The target was the pyocin activator protein PrtN from Gammaproteobacteria.

Target sequence: MALPSEPTTRSLLAEKFNYQPFIPLVEVAELLFGMSATTIKRKAAQQDLPFPVVRLSGSQKSPWLVSFDDLVKFVERKRLQNEKIWKKNNGSRRVSFRY

Starting antibody Fv, numbered sequentially along each chain: VH: EVQLVQSGAEVKKPGSSVKVSCKASGGTSKMSLDSWVRQAPGQGLEWMGGIIPIIELVNYAQKFQGRVTITADESTSTAYMELSSLRSEDTAVYYCARMDVSEDKIEFSWGQGTLVTVSS VL: NFMLTQPHSVSESPGKTVTISCTRSSGSIGDAYVYWYQQRPGSAPTTVIYRFSKRPSGVPDRFSGSIDSSSNSASLTISGLKTEDEADYYCQSGDFETRTWVFGGGTKLTVL

Predicted structure:
């Protein structure tokens, strides 16, 4: 019993950006956190990052990856956290700068 | 190759604000970190904050929290840094710097610097 | 949350080799990448080393970077020193606990 499907957020983003669905974690983690490759490998193996990461093959030499969708979800979580703080505080305060 | 061009020098009075722009041209990478770094006369480099524009994540050095605002406009490839409640010790050259990450490449660019002079 | 300490100045003759140190005060030097910047007088900085030891395009191979876990430091080494290498040099590393970046105090290199 399905309604006619709407385009998913994933399908709209894939169409809009026309890029590969996975991004090398080492590049993202350097920009986000300044992490070295050694730190990234340790945290990835422990799933100790704020988003899930994968290897697409079973090889230990296969790079760790993060999906663009999971990066979008991470950003959305940060935005939601800021909105919750804004709503809690905005009875008498100026609007703070958004992320 | 990415080039960063900053807005021109400014002279400001104490207590006012300044907003410096940094326009990027030539790059195609979506994954970048745009940092703002200042240098007071005769002093070293000081990181103020940075933004990853594609995800709009911004971080500030503790010293500047509450006074600095960093934004980016992806449609114009321009980053902005606004510093409020200016004091004489904010007299410095302000640089933007960009780290671009793509599949096999890391590219680094520095803007030419913007002198902001705060005097009464 | 940590500091990066550099010598205030170093000097060496043309053709010789100089090493500029960058010591991290807490946590491991290897936890976050170290970047090196050159700033000639009156000019904007340029990046000469990234990710501990990599050179951007156009940077001569006489510039090299390394880290040493036992001293908890990074080093910029310039061999075949030229007068044009006279500049201020800064190291930088990220603090991923606070998502901030830290510069060293800078080193003035004099080529005599």
């Amino acid at each position: 019993m399905a309604l006619p499907s709407e385009p998913t957020t994933r399908s709209l983003l894939a169409e809009k950006f026309n890029y590969q669905p996975f991004i090398p974690l080492v590049e993202v983690a350097e920009l986000l956190f300044g992490m070295s490759a050694t730190t990234i490998k340790r945290k990835a193996a422990q799933q100790d990052l704020p988003f899930p990461v994968v290897r697409l093959s079973g090889s230990q030499k296969s790079p760790w990856l993060v999906s663009f969708d999971d990066l979008v979800k991470f950003v959305e979580r940060k935005r939601l956290q800021n909105e919750k703080i804004w709503k809690k505080n905005n009875g008498s305060r100026r609007v703070s700068f958004r992320y | 190759e990415v080039q960063l061009v900053q807005s021109g020098a400014e002279v400001k009075k104490p207590g006012s604000s300044v907003k410096v722009s940094c326009k990027a041209s030539g790059g195609t990478s979506k994954m970048s970190l745009d940092s703002w770094v200042r240098q007071a006369p005769g002093q070293g480099l000081e990181w103020m904050g940075g933004i990853i524009p594609i995800i709009e994540l911004v971080n500030y050095a503790q010293k500047f929290q509450g006074r600095v605002t960093i934004t980016a406009d992806e449609s114009t490839s321009t980053a902005y840094m606004e510093l409020s409640s200016l004091r004489s010790e904010d007299t410095a050259v302000y640089y933007c710097a960009r780290m671009d990450v793509s599949e096999d490449k890391i590219e680094f660019s520095w803007g030419q610097g913007t002198l902001v002079t705060v005097s009464s | 949350n940590f500091m990066l300490t550099q010598p205030h100045s170093v000097s060496e003759s043309p053709g010789k080799t100089v090493t500029i140190s960058c010591t991290r005060s807490s946590g491991s030097i290897g936890d976050a990448y170290v970047y090196w910047y050159q700033q000639r007088p009156g000019s904007a900085p340029t990046t000469v080393i990234y990710r501990f030891s990599k050179r951007p395009s156009g940077v001569p191979d006489r510039f090299s970077g390394s880290i040493d876990s036992s001293s908890n430091s990074a080093s910029l080494t310039i061999s075949g020193l030229k007068t044009e290498d006279e500049a201020d040099y800064y190291c930088q590393s990220g603090d991923f606990e606070t998502r901030t970046w830290v510069f060293g105090g800078g080193t003035k290199l004099t080529v005599l």

Nothing was measured in an assay; all structures and effects on binding were model predictions.

## Trial 1: heavy L57Y

Heavy L57Y was predicted to improve target engagement relative to the starting design, and the variant became the reference for subsequent comparison. In CDR-H2, Leu57 had only grazed target Leu32 and Phe74, whereas Tyr57 packed against both and against Lys78. Nearby heavy Asn59 gained a hydrogen bond to target Lys78. The larger ring probably reached this helical surface more readily than leucine.

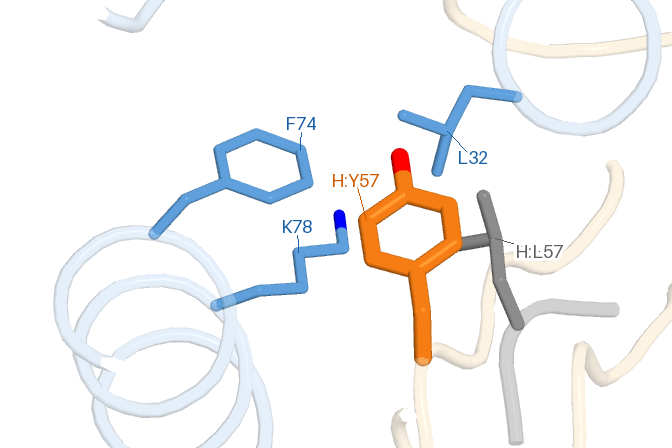
Heavy L57Y, with the old side chain in gray, the new one in orange, and target Leu32, Phe74 and Lys78 in blue. These views use one predicted model apiece and draw its polar contacts as dashes; only those that persist from model to model count as bonds in the text.

## Trial 2: heavy I54Y, light F96S

The variant combining heavy I54Y and light F96S showed a predicted gain in affinity, and both changes were carried forward. Heavy position 54, in CDR-H2, exchanged target Lys16 and Phe17 for Ile23 and Phe68, a hydrophobic pair suited to an aromatic ring. In CDR-L3, the smaller light Ser96 retained target Phe33 and Met35 but released Lys43 and Pro50. Heavy Tyr57 also lost target Phe74 and Lys78. This trial alone could not apportion the gain between the changes.

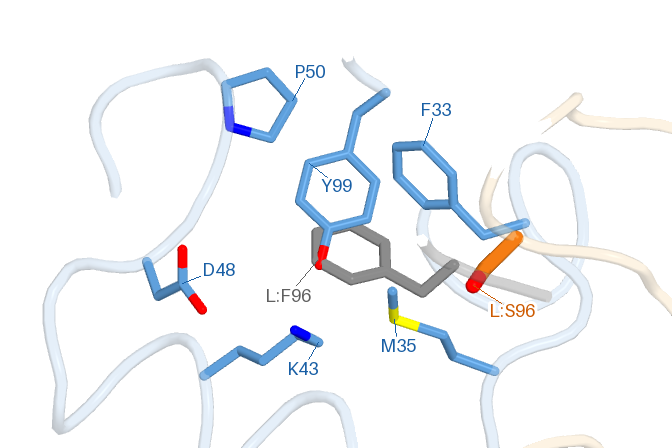
Light F96S beside target Phe33, Met35, Lys43 and Pro50.

## Trial 3: heavy M31W, Y54V, Y57L

Binding after heavy M31W, Y54V and Y57L was predicted to be far weaker, and the reference was kept. Heavy Trp31, in CDR-H1, added target Lys16 and Leu32 to the existing Leu31 contact. The pose shifted, however, with heavy Val54 leaving target Ile23 and Phe68 for Leu12, and heavy Leu57 leaving target Leu32 and Val75 for Lys78. Adding bulk in one loop while removing two rings from its neighbour may have unseated CDR-H2.

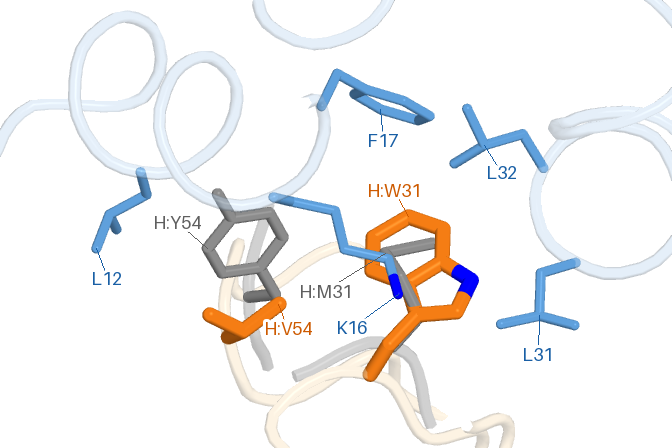
Heavy M31W and Y54V near target Leu12, Lys16, Leu31 and Leu32, with the old binder laid onto the new pose.

## Trial 4: light D31N, Y35V, R51Q

The set of light D31N, Y35V and R51Q fell far below the reference in predicted binding. Light Asp31 had made backbone hydrogen bonds to target Ser36 and Thr39, while light Tyr35 and Arg51 had held target Glu30 through a hydrogen bond and a salt bridge. The variant could not be placed reliably, so its contacts were unknown. Removing both a hydroxyl and a positive charge from beside that carboxylate was a plausible cause.

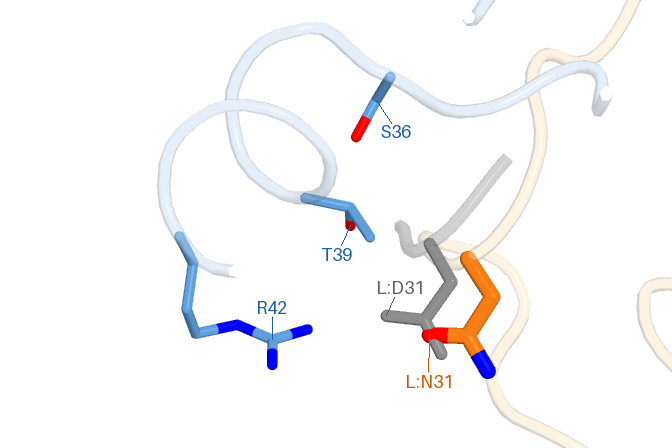
Light D31N near target Ser36, Thr39 and Arg42, with the variant laid onto the earlier design's pose.

## Trial 5: heavy I55V, V101L, light D95L

What heavy I55V and V101L with light D95L did to predicted binding was reduce it sharply. Heavy Ile55 had rested against target Phe68, Leu71 and Val75; in a shifted pose, the shorter valine met Leu13 and Val75. Heavy Leu101, in CDR-H3, kept target Leu31 but lost Glu27, and light position 95 remained at the edge of target Phe33. Poorer hydrophobic packing by CDR-H2 may have contributed, although no change was isolated.

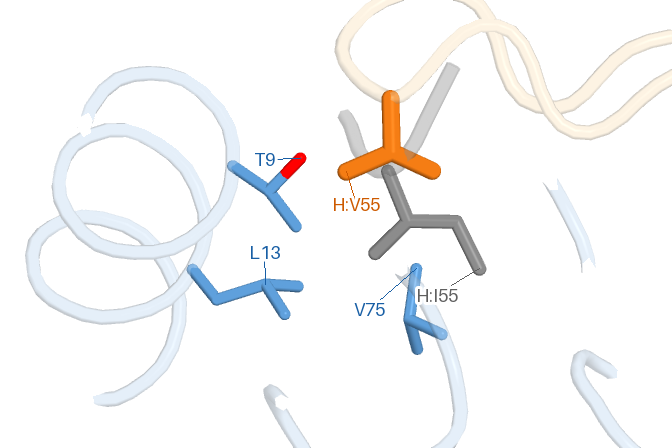
Heavy I55V near target Thr9, Leu13 and Val75, with the old binder laid onto the new pose.

## Trial 6: light S96L, W101I

The modelled effect of light S96L and W101I was a large reduction in target engagement. Light Leu96 touched target Phe33 and Met35, as serine had. Light Trp101 had lain against target Gly34, but isoleucine found no stable partner. Glycine leaves its backbone open to a flat ring, so losing that cover was a likely, though unproven, explanation.

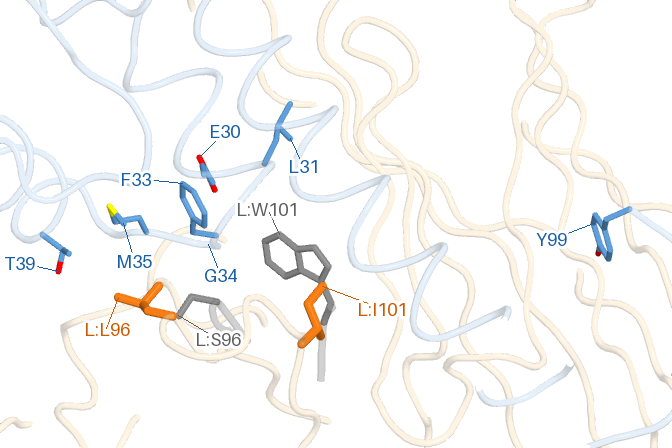
Light S96L and W101I beside target Phe33, Gly34 and Met35.

## Trial 7: heavy Y54V

The heavy Y54V variant showed a computed loss in affinity. Tyrosine had packed against target Ile23 and Phe68, whereas valine met only Lys16, probably because it was too short to reach the hydrophobic pair. This single change supported a contribution from heavy Tyr54 in trial 2.

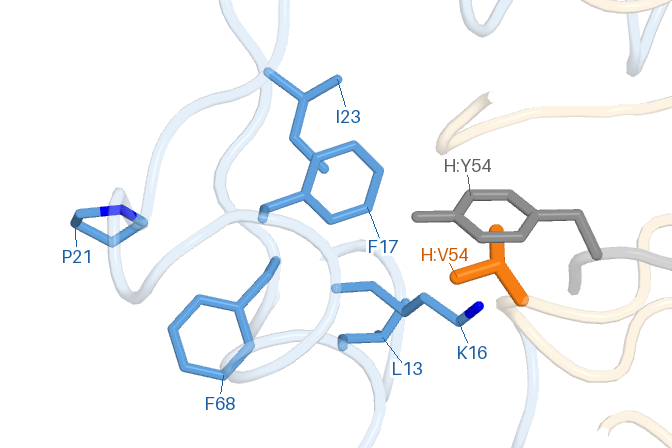
Heavy Y54V among target Lys16, Phe17, Ile23 and Phe68.

## Trial 8: heavy L33H

Binding after heavy L33H was predicted to be weaker. In CDR-H1, leucine had only brushed target Leu31, and histidine packed against it more fully, so contact alone did not explain the loss. Placing a polar ring against a hydrophobic side chain may have carried a cost.

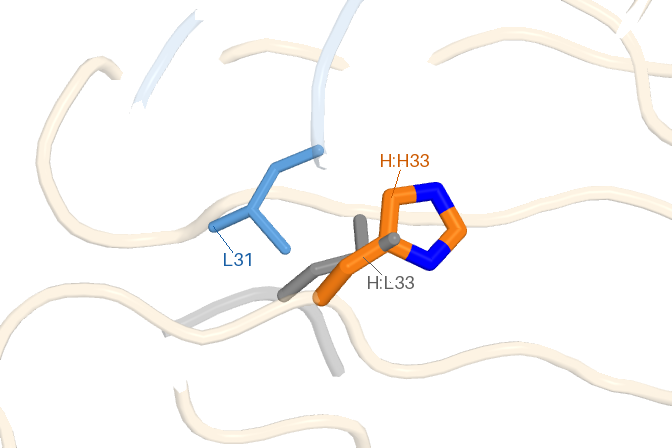
Heavy L33H beside target Leu31.

## Trial 9: heavy I52W, I106V, light A32N

Together, heavy I52W, heavy I106V and light A32N outperformed the reference in predicted binding, and this variant replaced it. Heavy Trp52, in CDR-H2, kept target Leu31 and Leu32 and extended to Val28. In CDR-L1, light Ala32 had only skimmed target Gly34 to Ser36, whereas asparagine packed against Gly34 and hydrogen-bonded to the backbone of target Phe33. Heavy position 106 stayed marginal to target Glu30. Broader hydrophobic cover and the new hydrogen bond could each have helped.

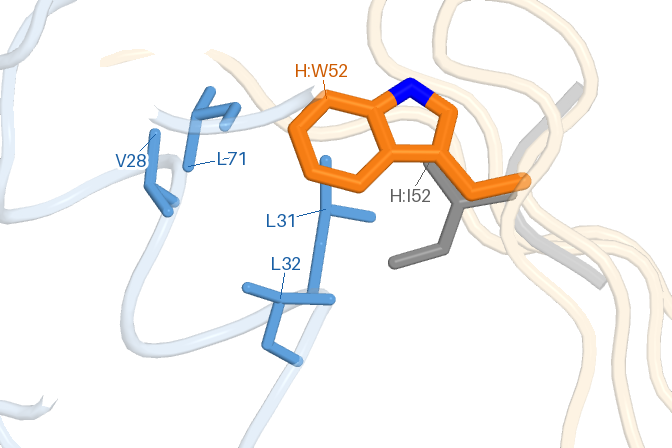
Heavy I52W with target Val28, Leu31, Leu32 and Leu71.

## Trial 10: light Y33T

Light Y33T greatly reduced predicted binding relative to the new reference. Light Tyr33, in CDR-L1, had packed against target Glu30, Met35 and Ser36 and hydrogen-bonded to the backbones of Gly34 and Ala37. No dependable pose emerged for the variant. Threonine retained a hydroxyl but presumably lacked the reach and flat surface to span this loop.

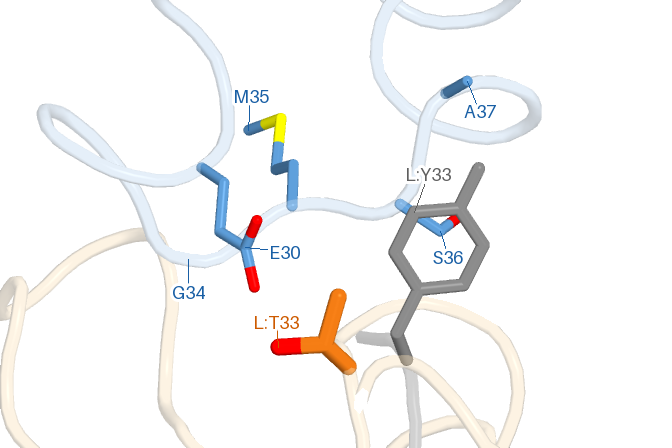
Light Y33T with target Glu30 and Gly34 to Ala37.

## Trial 11: heavy E103Q

Heavy E103Q left predicted target engagement comparable to the reference and was not adopted. Both residues at this CDR-H3 position hydrogen-bonded to target Glu27 through their backbone, which probably explained why the side-chain charge mattered little.

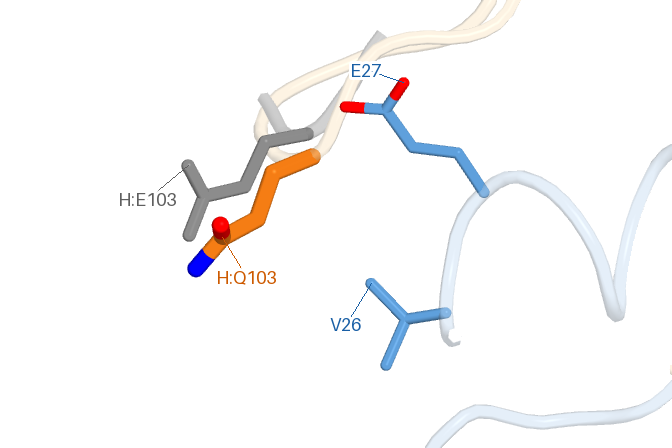
Heavy E103Q beside target Val26 and Glu27.

## Trial 12: heavy Y57L

The reversion heavy Y57L gave a predicted loss in affinity. Leucine kept target Leu32 and Val75 and added target Tyr99, so its own contacts did not account for the result. Elsewhere, heavy Met99 lost target Leu31, and light Ser96 and Arg99 lost target Phe33 and Phe74, respectively. Tyrosine may therefore have supported the surrounding packing.

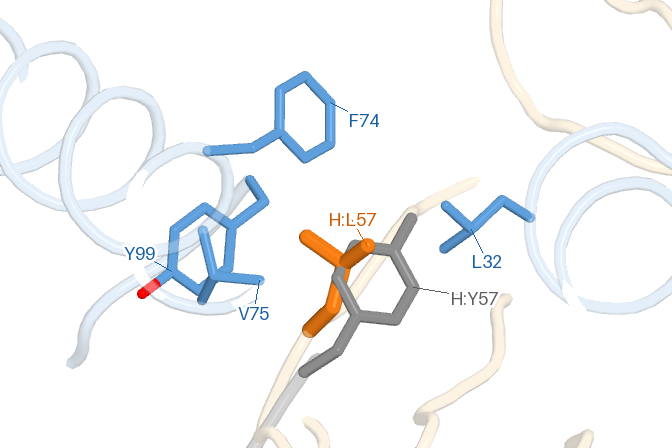
Heavy Y57L with target Leu32, Phe74, Val75 and Tyr99.

## Trial 13: light R51K

Modelled binding after light R51K was far weaker. In CDR-L2, lysine preserved the salt bridge to target Glu30 but lost arginine's packing against it. The pose shifted, separating heavy Met31 from target Ile23 and Glu27, and heavy Trp52 from target Val28. Charge alone appeared insufficient, and the flat guanidinium group may have helped to orient the antibody.

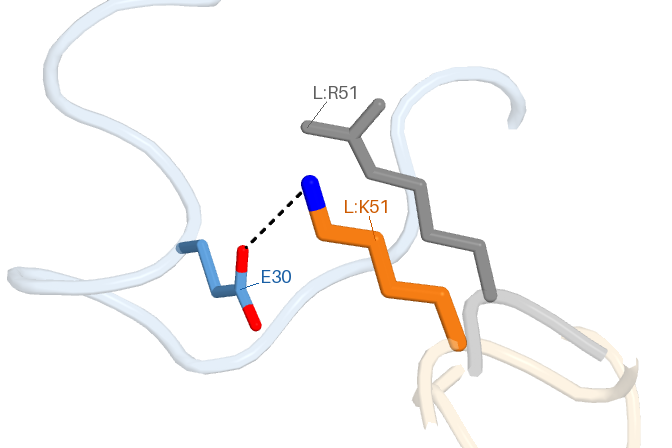
Light R51K beside target Glu30.

## Trial 14: light Y33Q

Light Y33Q underperformed the reference by a wide margin in predicted binding. Glutamine retained packing against target Glu30 and Ser36 and the backbone bond with Gly34, but lost Met35 and the hydrogen bond to Ala37. Light Asp31 also lost its salt bridge to target Arg42. With trial 10, this suggested that a polar side chain could not replace tyrosine's rigid, hydroxyl-tipped ring.

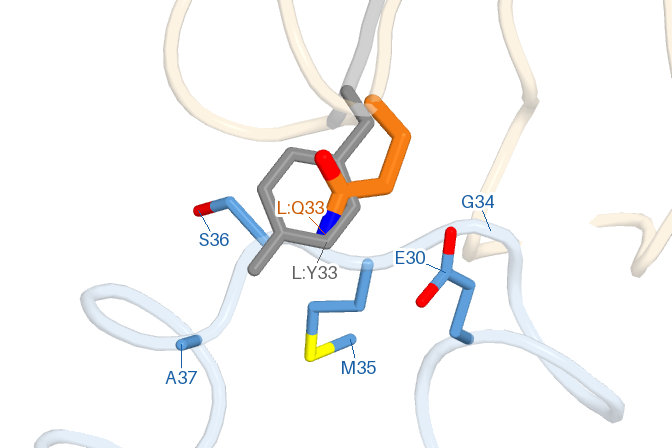
Light Y33Q with target Glu30 and Gly34 to Ala37.

## Trial 15: heavy Y54I, light S96Y

What heavy Y54I and light S96Y did to computed binding was reduce it. The pose shifted, and heavy Ile54 traded target Phe68 for Lys16 and Phe17. Light Tyr96 reached beyond target Phe33 to Met35, Lys43 and Pro50. Both positions thus returned to their contacts from before trial 2, again suggesting that this arrangement was less favourable despite the wider reach of CDR-L3.

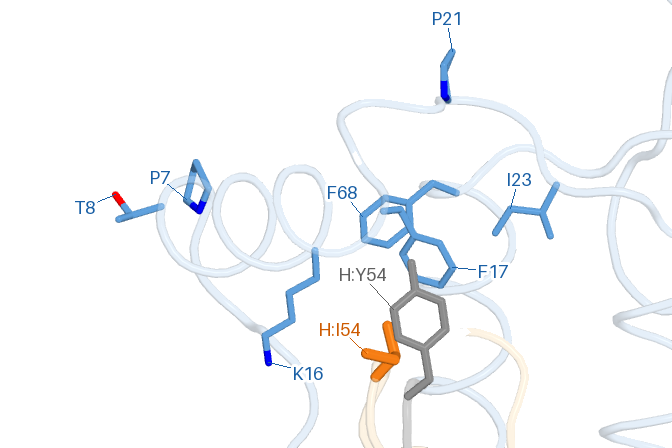
Heavy Y54I among target Lys16, Phe17, Ile23 and Phe68.

## Trial 16: heavy L33G

The predicted effect of heavy L33G was reduced target engagement. Neither residue made more than glancing contact with target Leu31, which left no direct explanation. Since histidine had also fared worse, leucine may have served as a hydrophobic support for the neighbouring antibody loops.

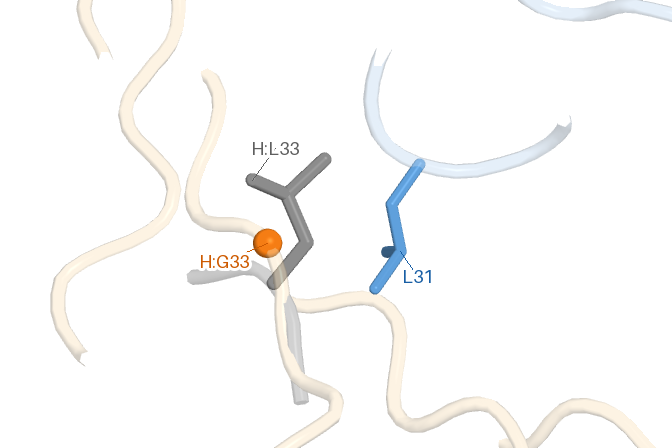
Heavy L33G beside target Leu31.

## Trial 17: heavy K30R, Y57L

The variant with heavy K30R and Y57L showed a modelled loss in affinity. Heavy Lys30, in CDR-H1, had no lasting contact, and arginine only grazed target Pro21. Heavy Leu57 kept target Leu32 and Val75, but the pose shifted and light Arg99 lost target Phe74 and Lys78. Y57L alone had been unfavourable in trial 12, so the result needed no penalty from K30R to explain it.

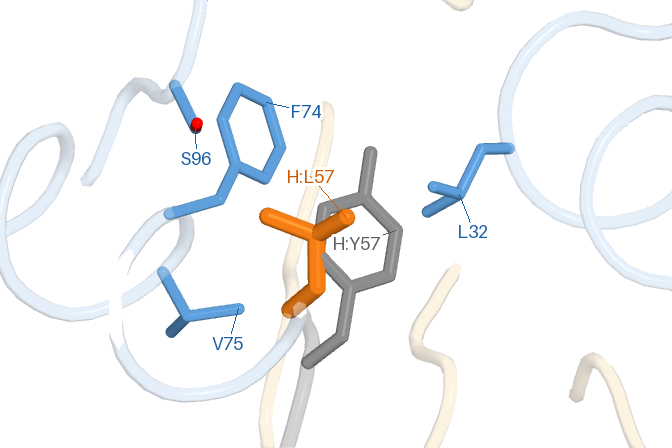
Heavy Y57L with target Leu32, Phe74 and Val75.

## The resulting design

The best design was the reference established in trial 9, which carried heavy I52W, I54Y, L57Y and I106V with light A32N and F96S. It was predicted to bind far better than the starting design, and its interface was modelled with confidence.

Final sequence: VH: EVQLVQSGAEVKKPGSSVKVSCKASGGTSKMSLDSWVRQAPGQGLEWMGGIWPYIEYVNYAQKFQGRVTITADESTSTAYMELSSLRSEDTAVYYCARMDVSEDKVEFSWGQGTLVTVSS VL: NFMLTQPHSVSESPGKTVTISCTRSSGSIGDNYVYWYQQRPGSAPTTVIYRFSKRPSGVPDRFSGSIDSSSNSASLTISGLKTEDEADYYCQSGDSETRTWVFGGGTKLTVL

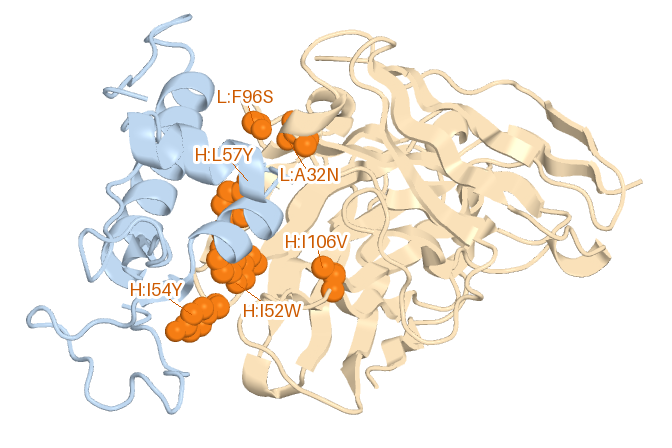
The final complex, with the target in pale blue, the binder in pale orange, and side chains that differ from the start as orange spheres.

On the heavy chain, the predictions favoured broad hydrophobic cover of the target's helices. Heavy Tyr54 lay against target Phe68 and heavy Tyr57 against target Leu32 and Val75, and single changes supported a ring at each. Heavy Trp52 and Ile55 extended this surface, although both were tested only in combinations. Heavy Leu33 was preferred to histidine or glycine despite its slight contact.

On the light chain, the predictions favoured a precise fit around target Glu30 and the loop from Phe33 to Ser36. Light Tyr33 and Arg51 had the clearest support. Grouped changes also pointed to hydrogen-bonding residues at light 31, 32 and 35, a flat tryptophan at light 101 and a small serine at light 96. The changes to avoid were replacing interface tyrosines with smaller side chains and treating lysine as equivalent to arginine beside target Glu30. New contacts elsewhere were no guarantee of benefit, since every variant that shifted the pose was predicted to bind less well.